# Redesigning a nanobody surface against an Mrr domain, one swap at a time

Let's begin with the two chains. The target is the restriction endonuclease type IV Mrr domain-containing protein from Catenulispora, possibly just one domain of it. Enzymes of this type cut modified DNA.

Target sequence: MSDALMWSPNNGSGSEATVVEVFSKWLAEQGWELTRLPAHGDYPDIDARHPDGRRLVVEAKGFTRDSSTDLDAGYGQLLRRMKGEPATTYALVVAGTVVRFAQRVPSEVRSALGISLYTVDFTGKVALVDGSPL

The binder is a nanobody, a single antibody domain that reaches its target through three loops, CDR1, CDR2 and CDR3.

Starting binder sequence: QVQLVESGGGLVQAGGSLRLSCAASGSNFRIVLAGWYRQAPGKQRELVATISIFGKINYADSVKGRFTISRDNAKNTVYLQMNSLKPEDTAVYYCRHYVLIGSSLGDYWGQGTQVTVSS

In silico complex, binder last:
């Protein structure tokens, strides 16, 4: 096991971009087809479709100096996109080092809102914290 | 920032009906999870019903089929229609909402409204 892959705020290993990359790869390995999104505009971090007709909309958060504020913003971003569309599920995906900030919203509230919570660690492992498995 | 005010409580005979309202006021907010809770004397506060911004509804088993939660987004008001009331429904009823203000998610409680069901 290599300590060279430890996440920190100053080396970018736990960045939002890294979380997006790891989760996107994991989704593709599970058969999800990722929608190409414009570089700019009001788009989710990941928009994916499965051949079985499901759609997944994801907001991702990495480690930052103000992770508490960033995680609250992640919920706000996700909630603004939720329109009650059929066959669509919603997830918040976070670096494992900041998951405690996402959990300030209790699990029963995430369940009532239909939001799944995932973590990504420095080895590229994805874990479901709570919500619906894919 | 956001204030919740309940109304519609009172005294009603068993078998009767009441409609509770929870009016939310403030600026630039959205109710993402609306809920009603109740607390009878000497008991813990318990969940009665919730309705999410997506329309997903949950009821406590004790009120299923008798109570209906609904929301009017234009008025920022959440309702609890309580039918076939029983003396066991006697409690202070509170609205509690999870509310999005800008990008910040928080929870707010009303001050409560008394419901008394006489036999």
């Amino acid at each position: 096991m290599s300590d060279a892959l430890m996440w920190s705020p100053n080396n970018g290993s736990g960045s939002e971009a890294t979380v997006v990359e790891v989760f996107s790869k994991w989704l593709a390995e599970q058969g999800w087809e990722l929608t190409r999104l414009p570089a700019h505009g009001d788009y989710p971090d990941i928009d994916a479709r499965h051949p079985d007709g499901r759609r997944l909309v994801v907001e991702a958060k990495g480690f930052t100096r103000d992770s508490s504020t960033d995680l609250d913003a992640g919920y706000g971003q996700l909630l603004r996109r939720m329109k009650g569309e059929p066959a669509t599920t919603y997830a918040l995906v976070v670096a494992g080092t900041v998951v405690r900030f996402a959990q300030r919203v209790p699990s029963e509230v995430r369940s009532a809102l239909g939001i799944s919570l995932y973590t990504v660690d420095f080895t590229g492992k994805v874990a479901l914290v709570d919500g619906s498995p894919l | 920032q956001v204030q919740l005010v309940e109304s519609g409580g009172g005294l009603v005979q068993a078998g009767g009906s009441l409609r509770l309202s929870c009016a939310a006021s403030g600026s630039n907010f959205r109710i993402v999870l609306a809920g009603w809770y109740r607390q009878a004397p000497g008991k813990q506060r318990e969940l009665v019903a919730t309705i999410s911004i997506f329309g997903k509804i949950n009821y406590a088993d004790s009120v299923k089929g008798r109570f209906t939660i609904s929301r009017d987004n234009a008025k920022n008001t959440v309702y609890l229609q309580m039918n076939s009331l029983k003396p066991e429904d006697t409690a202070v009823y509170y609205c509690r909402h999870y509310v999005l203000i800008g990008s910040s998610l928080g929870d707010y409680w009303g001050q409560g409204t008394q419901v008394t069901v006489s036999s």

Both chains are numbered straight along the sequences shown, so the binder numbers follow no antibody numbering scheme.

Now the site. On the target, it runs along a helical stretch from Thr69 to Arg80, then Met82 in a loop, and a second stretch from Arg104 to Leu113, with Val105 and Pro106 in a loop. Greasy residues such as Leu79, Val109 and Ala112 sit among charged ones: Asp72, Arg80, Arg104 and Glu108.

In the starting binder, CDR1 places Val32 against the target's Leu79, and Leu33 against Val109 and Ala112. CDR2 sets Phe54 on Met82. CDR3 brings Tyr98 to Val109, Leu100 to Gly76 and Leu105 to Leu79.

One caution: the structures here are computed, and every shift in binding is a prediction, not a measurement. "The baseline" means the best design so far, and each variant is compared with it.

## 1. S104L

We start in CDR3. The binder's Ser104 sits at the edge of the interface, making only slight contact with the target's Asp72. The swap puts leucine there.

Model says S104L strengthens the interface with the target. Leu104 now rests against Asp72 and Ala73. The likely reason is size and greasiness: leucine can cover Ala73 in a way that a small, polar serine cannot. Leu104 joins the baseline.

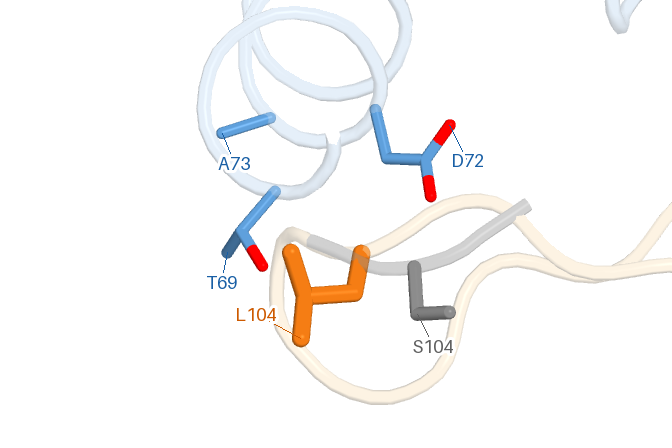
Close-up of S104L, with the old side chain in gray, the new one in orange and target residues Thr69, Asp72 and Ala73 in blue. Here and below, any dashes link polar atoms that lie close in one sampled model; only those that persist from model to model count as bonds in the text.

## 2. L105N

Next door is the binder's Leu105, which in the baseline nestles against the target's Tyr75 and Leu79. This swap makes it asparagine, similar in size but polar.

Incorporating L105N is predicted to reduce affinity. The model finds no reliable placement for this variant, so there are no new contacts to read. A fair inference is that a polar amide is a poor partner for the greasy side of Leu79. The baseline keeps Leu105.

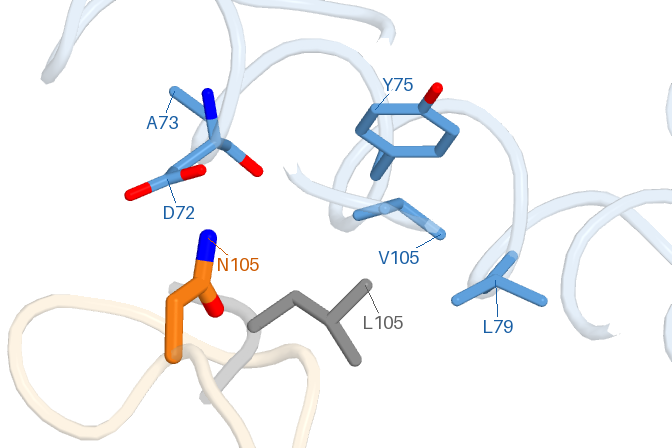
Close-up of L105N laid onto the earlier design's pose, with target residues Asp72, Ala73, Tyr75, Leu79 and Val105.

## 3. L105H

Same position, and the same contacts at stake: Leu105 against Tyr75 and Leu79. This time the newcomer is histidine, a polar ring.

Our calculations indicate that L105H disfavors complex formation with the target. Again the predicted pose is too uncertain to say what His105 touches. The polarity of the ring may be the trouble, much as with asparagine. Leucine stays.

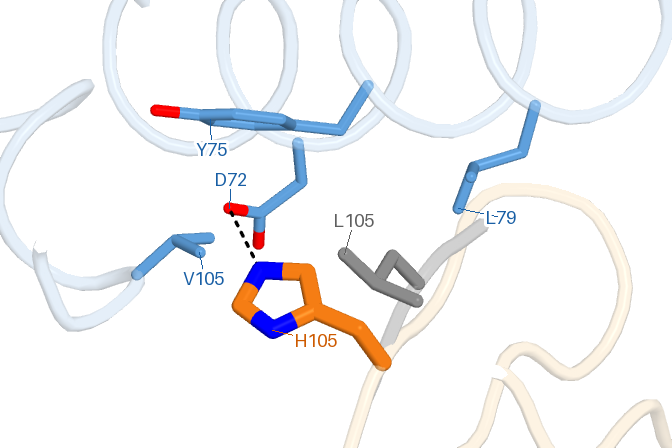
Close-up of L105H, with target residues Asp72, Tyr75, Leu79 and Val105.

## 4. L33M and L100S

Two swaps together here. In CDR1, the binder's Leu33 lies against the target's Val109 and Ala112, and it becomes methionine. In CDR3, Leu100 lies against Leu79, and it becomes serine.

Note re L33M with L100S: predicted affinity for the target weakens, and by a large margin. Neither new residue has a dependable position in the model. Serine gives up most of leucine's greasy surface, which could well hurt, but the two swaps are never separated, so the blame can't be assigned. The baseline is unchanged.

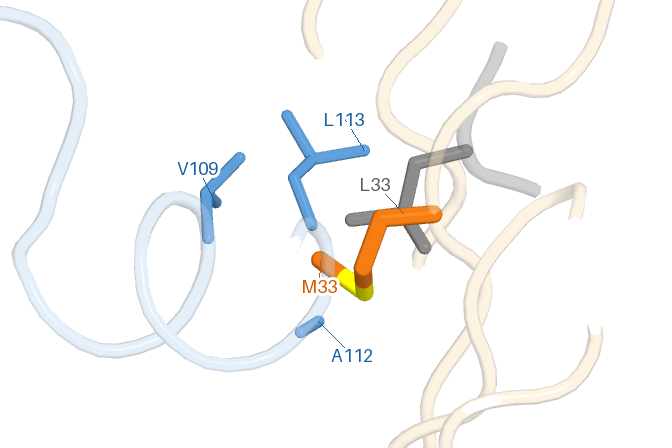
Close-up of L33M, with target residues Val109, Ala112 and Leu113.

## 5. S103H

Back to the tip of CDR3. The binder's Ser103 makes only light contact with a ring of target residues: Asp72, Ala73, Gly76, Gln77 and Arg80. The swap brings in histidine.

Model says S103H leaves the interface with the target about as it was. His103 does settle against Ala73, so there is a new contact, but no predicted gain comes with it. Perhaps the larger ring offers little that this polar, Arg80-lined spot can use. Ser103 remains in the baseline.

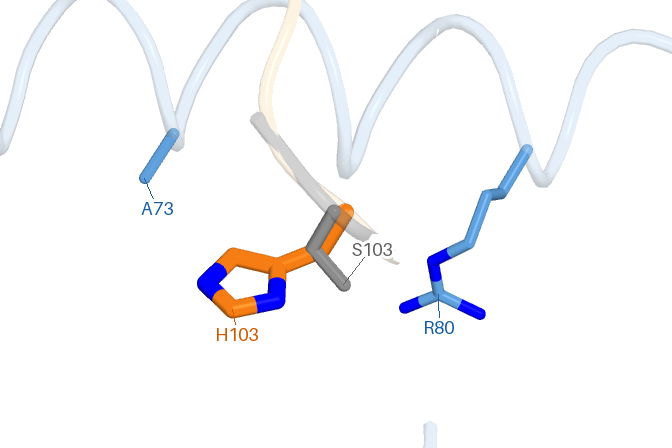
Close-up of S103H, with target residues Ala73 and Arg80.

## 6. S103D

Same serine, same light contacts, but now the replacement is aspartate: small, and negatively charged.

Incorporating S103D is predicted to boost affinity. Asp103 lies against the target's Arg80 and forms a salt bridge with it. Nearby, the backbone of the binder's Leu105 picks up a hydrogen bond with the backbone of Asp72. Opposite charges attract, and that is the simplest reading of the gain. Asp103 is carried forward.

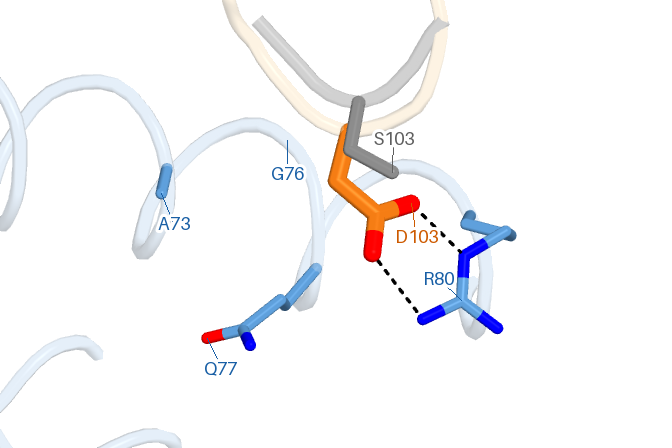
Close-up of S103D, with target residues Ala73, Gly76, Gln77 and Arg80.

## 7. Y98D

Now to the other end of CDR3, where the binder's Tyr98 sits on the target's Val109. The swap replaces that large aromatic ring with a short, charged aspartate.

Our calculations indicate that Y98D strongly disfavors complex formation with the target. No trustworthy pose comes out, so we can't follow Asp98 to a new partner. The likely cause is that a charged group makes a poor cover for a greasy valine. Tyr98 stays.

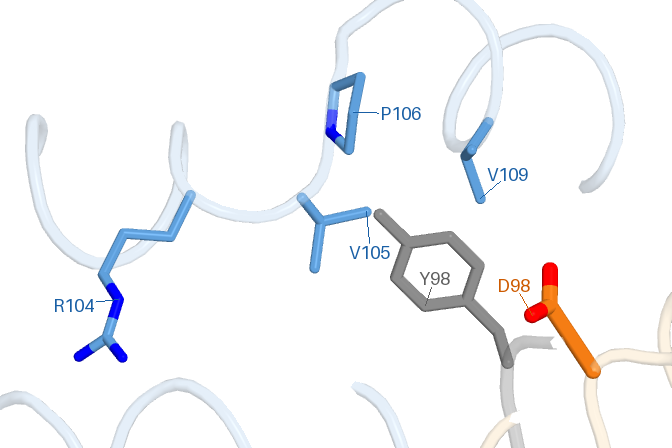
Close-up of Y98D, with target residues Arg104, Val105, Pro106 and Val109.

## 8. Y98I

A natural follow-up question: is greasiness alone enough at 98? Here Tyr98, still resting on Val109, becomes isoleucine, which is nonpolar but smaller and has no ring.

Note re Y98I: predicted affinity for the target weakens, again by a large margin. The model can't place this variant with confidence either. Since isoleucine is as greasy as one could ask, the missing piece may be the size or aromatic character of the tyrosine. The baseline holds.

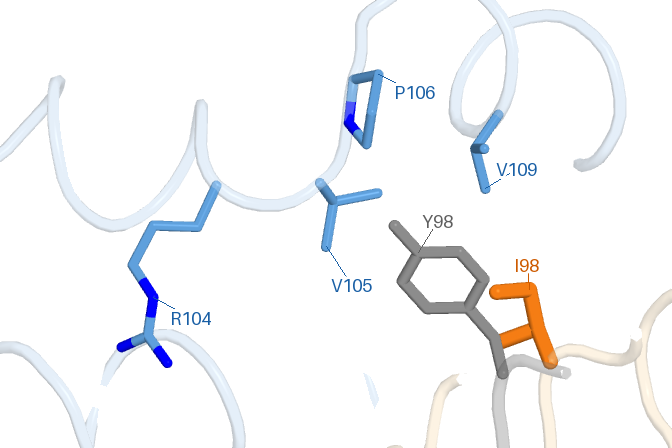
Close-up of Y98I, with target residues Arg104, Val105, Pro106 and Val109.

## 9. Y98F and D103S

Another pair. Tyr98, on Val109, becomes phenylalanine, which keeps the ring and drops the hydroxyl. Asp103, with its salt bridge to Arg80, goes back to serine.

Model says Y98F with D103S weakens the interface with the target. Phe98 still sits on Val109. Ser103 returns to light contacts and the salt bridge is gone, as are Leu105's backbone hydrogen bond with Asp72 and its packing against Leu79. Losing the charge pair probably costs something, but what phenylalanine does by itself stays open. Neither swap is kept.

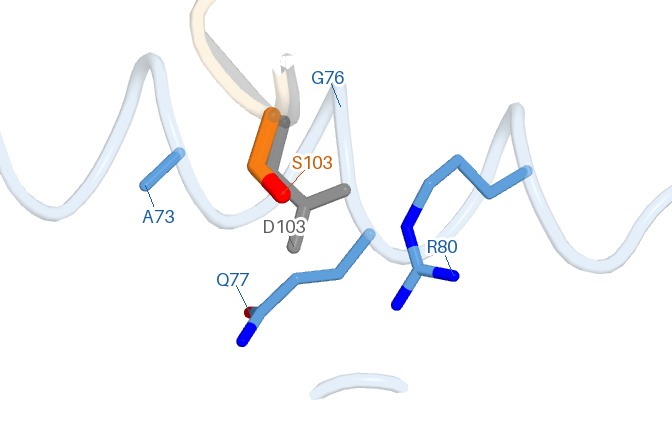
Close-up of D103S, with target residues Ala73, Gly76, Gln77 and Arg80.

## 10. I53F

Over to CDR2. The binder's Ile53 has no steady contact with the target at all. The swap makes it phenylalanine.

Incorporating I53F is predicted to boost affinity. Phe53 reaches the target's Leu79 and Met82. Its neighbors rearrange too: Phe54 leaves Met82 for Leu113, and Leu33 adds Leu113 to its contacts. A plausible reason is simply that a larger, flat greasy ring covers nonpolar surface that isoleucine left alone. Phe53 enters the baseline.

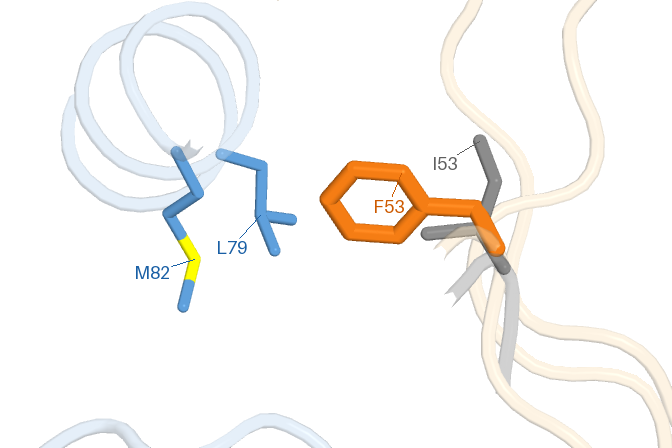
Close-up of I53F, with target residues Leu79 and Met82.

## 11. L105Y

We return to Leu105, which now does two jobs: its side chain rests on Tyr75 and Leu79, and its backbone hydrogen-bonds with that of Asp72. The swap is to tyrosine.

Our calculations indicate that L105Y strongly disfavors complex formation with the target. The model offers no firm position for Tyr105. Bulk is one suspect, since tyrosine is much larger than leucine, and its hydroxyl adds some polarity. The baseline keeps leucine.

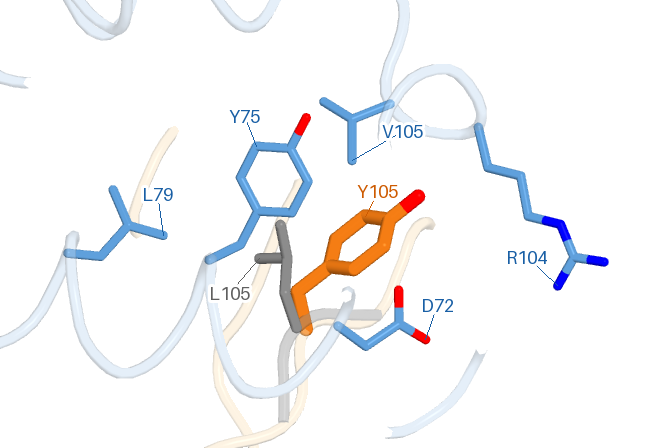
Close-up of L105Y, with target residues Asp72, Tyr75, Leu79, Arg104 and Val105.

## 12. L105P

The same two jobs are at stake, side chain and backbone, but now the replacement is proline. It is nonpolar, yet its ring ties the side chain back into the backbone.

Note re L105P: predicted affinity for the target weakens by a large margin. The pose is again unresolved. Proline's rigid backbone may not suit a position that pairs with the target through its own backbone. Leu105 survives another round.

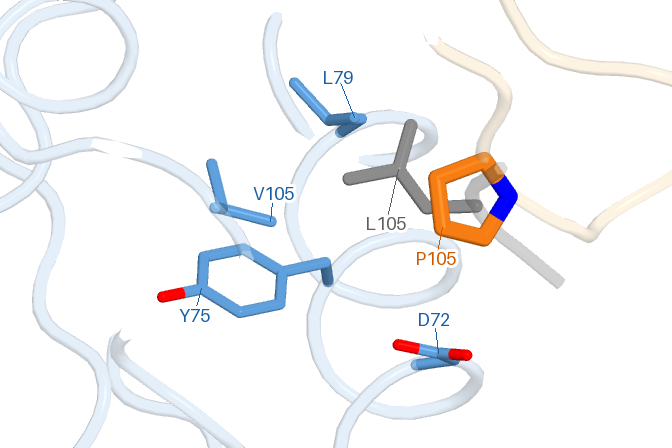
Close-up of L105P, with target residues Asp72, Tyr75, Leu79 and Val105.

## 13. L105N

We have seen this swap before, but the surroundings have changed: the baseline now carries Asp103 and Phe53, and Leu105 has its backbone bond to Asp72 as well as its packing on Tyr75 and Leu79.

Model says L105N greatly weakens the interface with the target, a larger drop than the first time. There is still no settled pose for Asn105. The earlier inference carries over: a polar side chain seems out of place beside Leu79. The baseline stands.

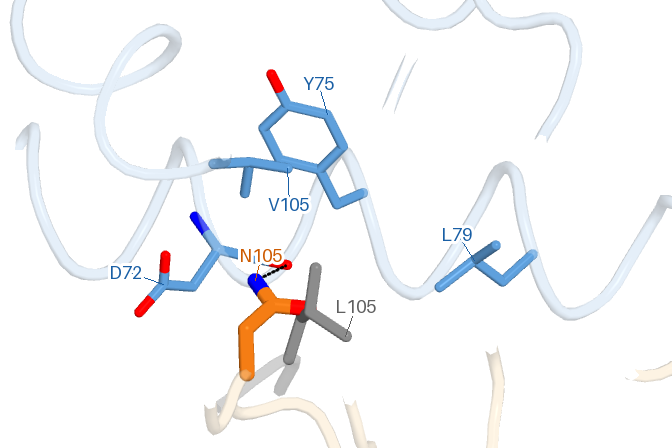
Close-up of L105N in the newer baseline, with target residues Asp72, Tyr75, Leu79 and Val105.

## 14. R30E

CDR1 now. The binder's Arg30 only grazes the target's Arg80. The swap reverses its charge, to glutamate.

Incorporating R30E is predicted to boost affinity. Glu30 forms a salt bridge with Arg80. Leu100 now also lies against Arg80, and the backbone of Gly102 hydrogen-bonds to it. There is a price: Val32 lets go of Leu79, and Leu100 of Gly76. Trading two like charges for an opposite pair is the likely benefit. Glu30 is carried forward.

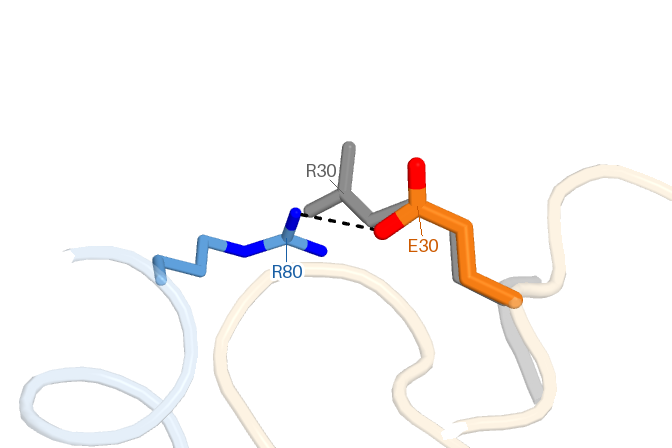
Close-up of R30E, with target residue Arg80.

## 15. S52I and L100I

Two swaps at once. In CDR2, the binder's Ser52 lightly touches Ala112 and becomes isoleucine. In CDR3, Leu100, resting on Leu79 and Arg80, becomes isoleucine too.

Our calculations indicate that S52I with L100I strongly disfavors complex formation with the target. Ile52 finds Leu113, and Ile100 keeps Leu79 but loses Arg80. Elsewhere, Arg96 gains a salt bridge with Glu108 and Tyr98 reaches Pro106, while Leu33 loses Ala112 and Leu113, and Lys56 loses its hydrogen bond to the backbone of Ser111. The losses may outweigh the gains, but we can't say which swap drives them. Both are dropped.

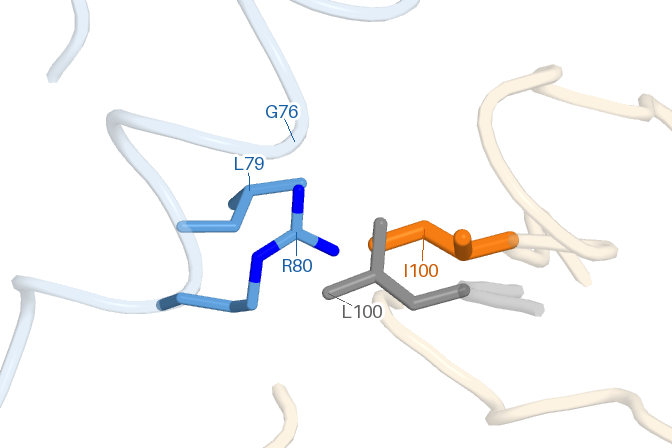
Close-up of L100I, with target residues Gly76, Leu79 and Arg80.

## 16. L105I

Leu105 again, with its backbone bond to Asp72 and its side chain on Tyr75 and Leu79. Isoleucine is the same size and just as greasy, only branched differently.

Note re L105I: predicted affinity for the target stays about as it is. Ile105 keeps the backbone bond and Tyr75, and exchanges Leu79 for Asp72 and Val105. Val32 regains Leu79, and Leu100 regains Gly76. Similar size and greasiness probably explain why this one is tolerated. With no clear gain, the baseline keeps leucine.

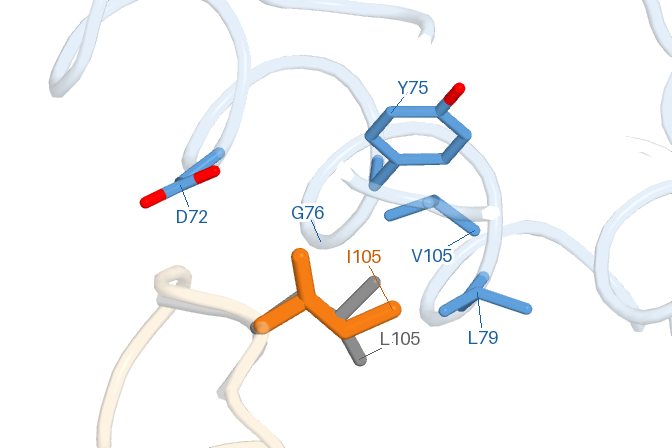
Close-up of L105I, with target residues Asp72, Tyr75, Gly76, Leu79 and Val105.

## 17. L105I and D107G

The same isoleucine swap at Leu105, with the same contacts at stake, now paired with a second: the binder's Asp107, which has no steady contact with the target, becomes glycine.

Model says L105I with D107G strengthens the interface with the target. Ile105 makes the contacts it made alone, and Val32 and Leu100 again recover Leu79 and Gly76. Tyr98 also gains Pro106. Since L105I alone is roughly neutral, the glycine appears to matter, at least beside Ile105. But Gly107 touches nothing steadily, so the contacts don't explain how. Both swaps are carried forward.

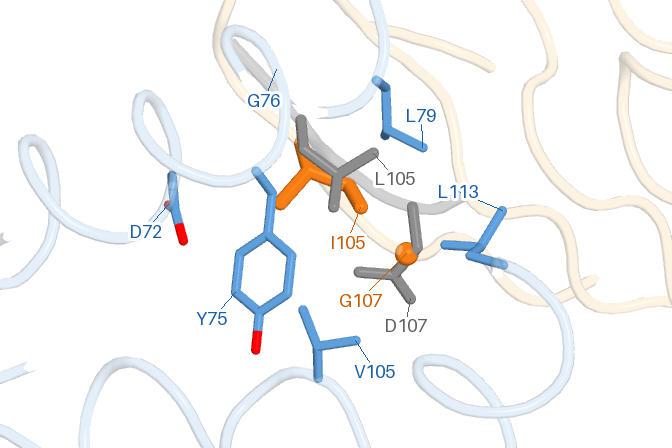
Close-up of L105I and D107G, with target residues Asp72, Tyr75, Gly76, Leu79, Val105 and Leu113.

## The overall best

That last variant is the best design overall, predicted to bind far better than the starting one. It carries R30E, I53F, S103D, S104L, L105I and D107G.

Final binder sequence: QVQLVESGGGLVQAGGSLRLSCAASGSNFEIVLAGWYRQAPGKQRELVATISFFGKINYADSVKGRFTISRDNAKNTVYLQMNSLKPEDTAVYYCRHYVLIGDLIGGYWGQGTQVTVSS

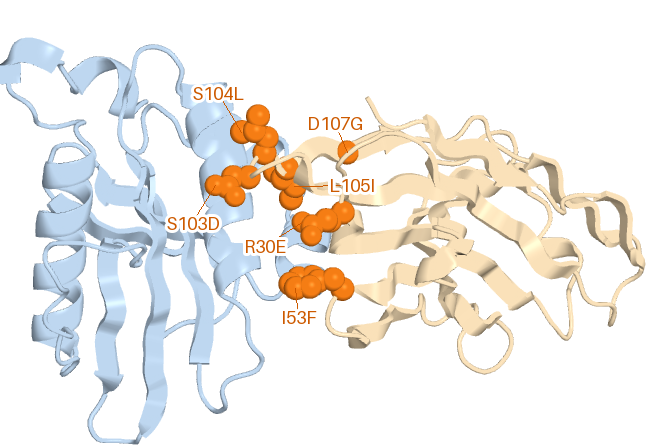
The whole final complex, with the target in pale blue, the binder in pale orange and the side chains that differ from the start as orange spheres.

## What this target wants from a binder

The predictions favor negative charge around the target's Arg80. Glu30 and Asp103 both form salt bridges with it in the final model, and each improves the prediction when it arrives. Histidine at 103 does no better than serine, so contact alone isn't enough there.

They favor greasy cover for the nonpolar patches. Phe53 on Leu79 and Met82, and Leu104 beside Ala73, both help. Leu33 and Leu100 also lie on greasy surface, and the variants that change them do badly, but always with another swap alongside, so keeping leucine there is prudent rather than proven.

Position 105 is demanding. It favors a mid-sized, branched, greasy side chain, leucine or isoleucine, with a backbone free to pair with Asp72. Asparagine, histidine, tyrosine and proline all lose ground.

At 98, keep tyrosine against Val109. Aspartate and isoleucine are both predicted to be costly, while phenylalanine holds the contact but was never judged alone.

Finally, positions that touch nothing still deserve a look. Glycine at 107 seems to help alongside Ile105, for reasons the contacts don't show.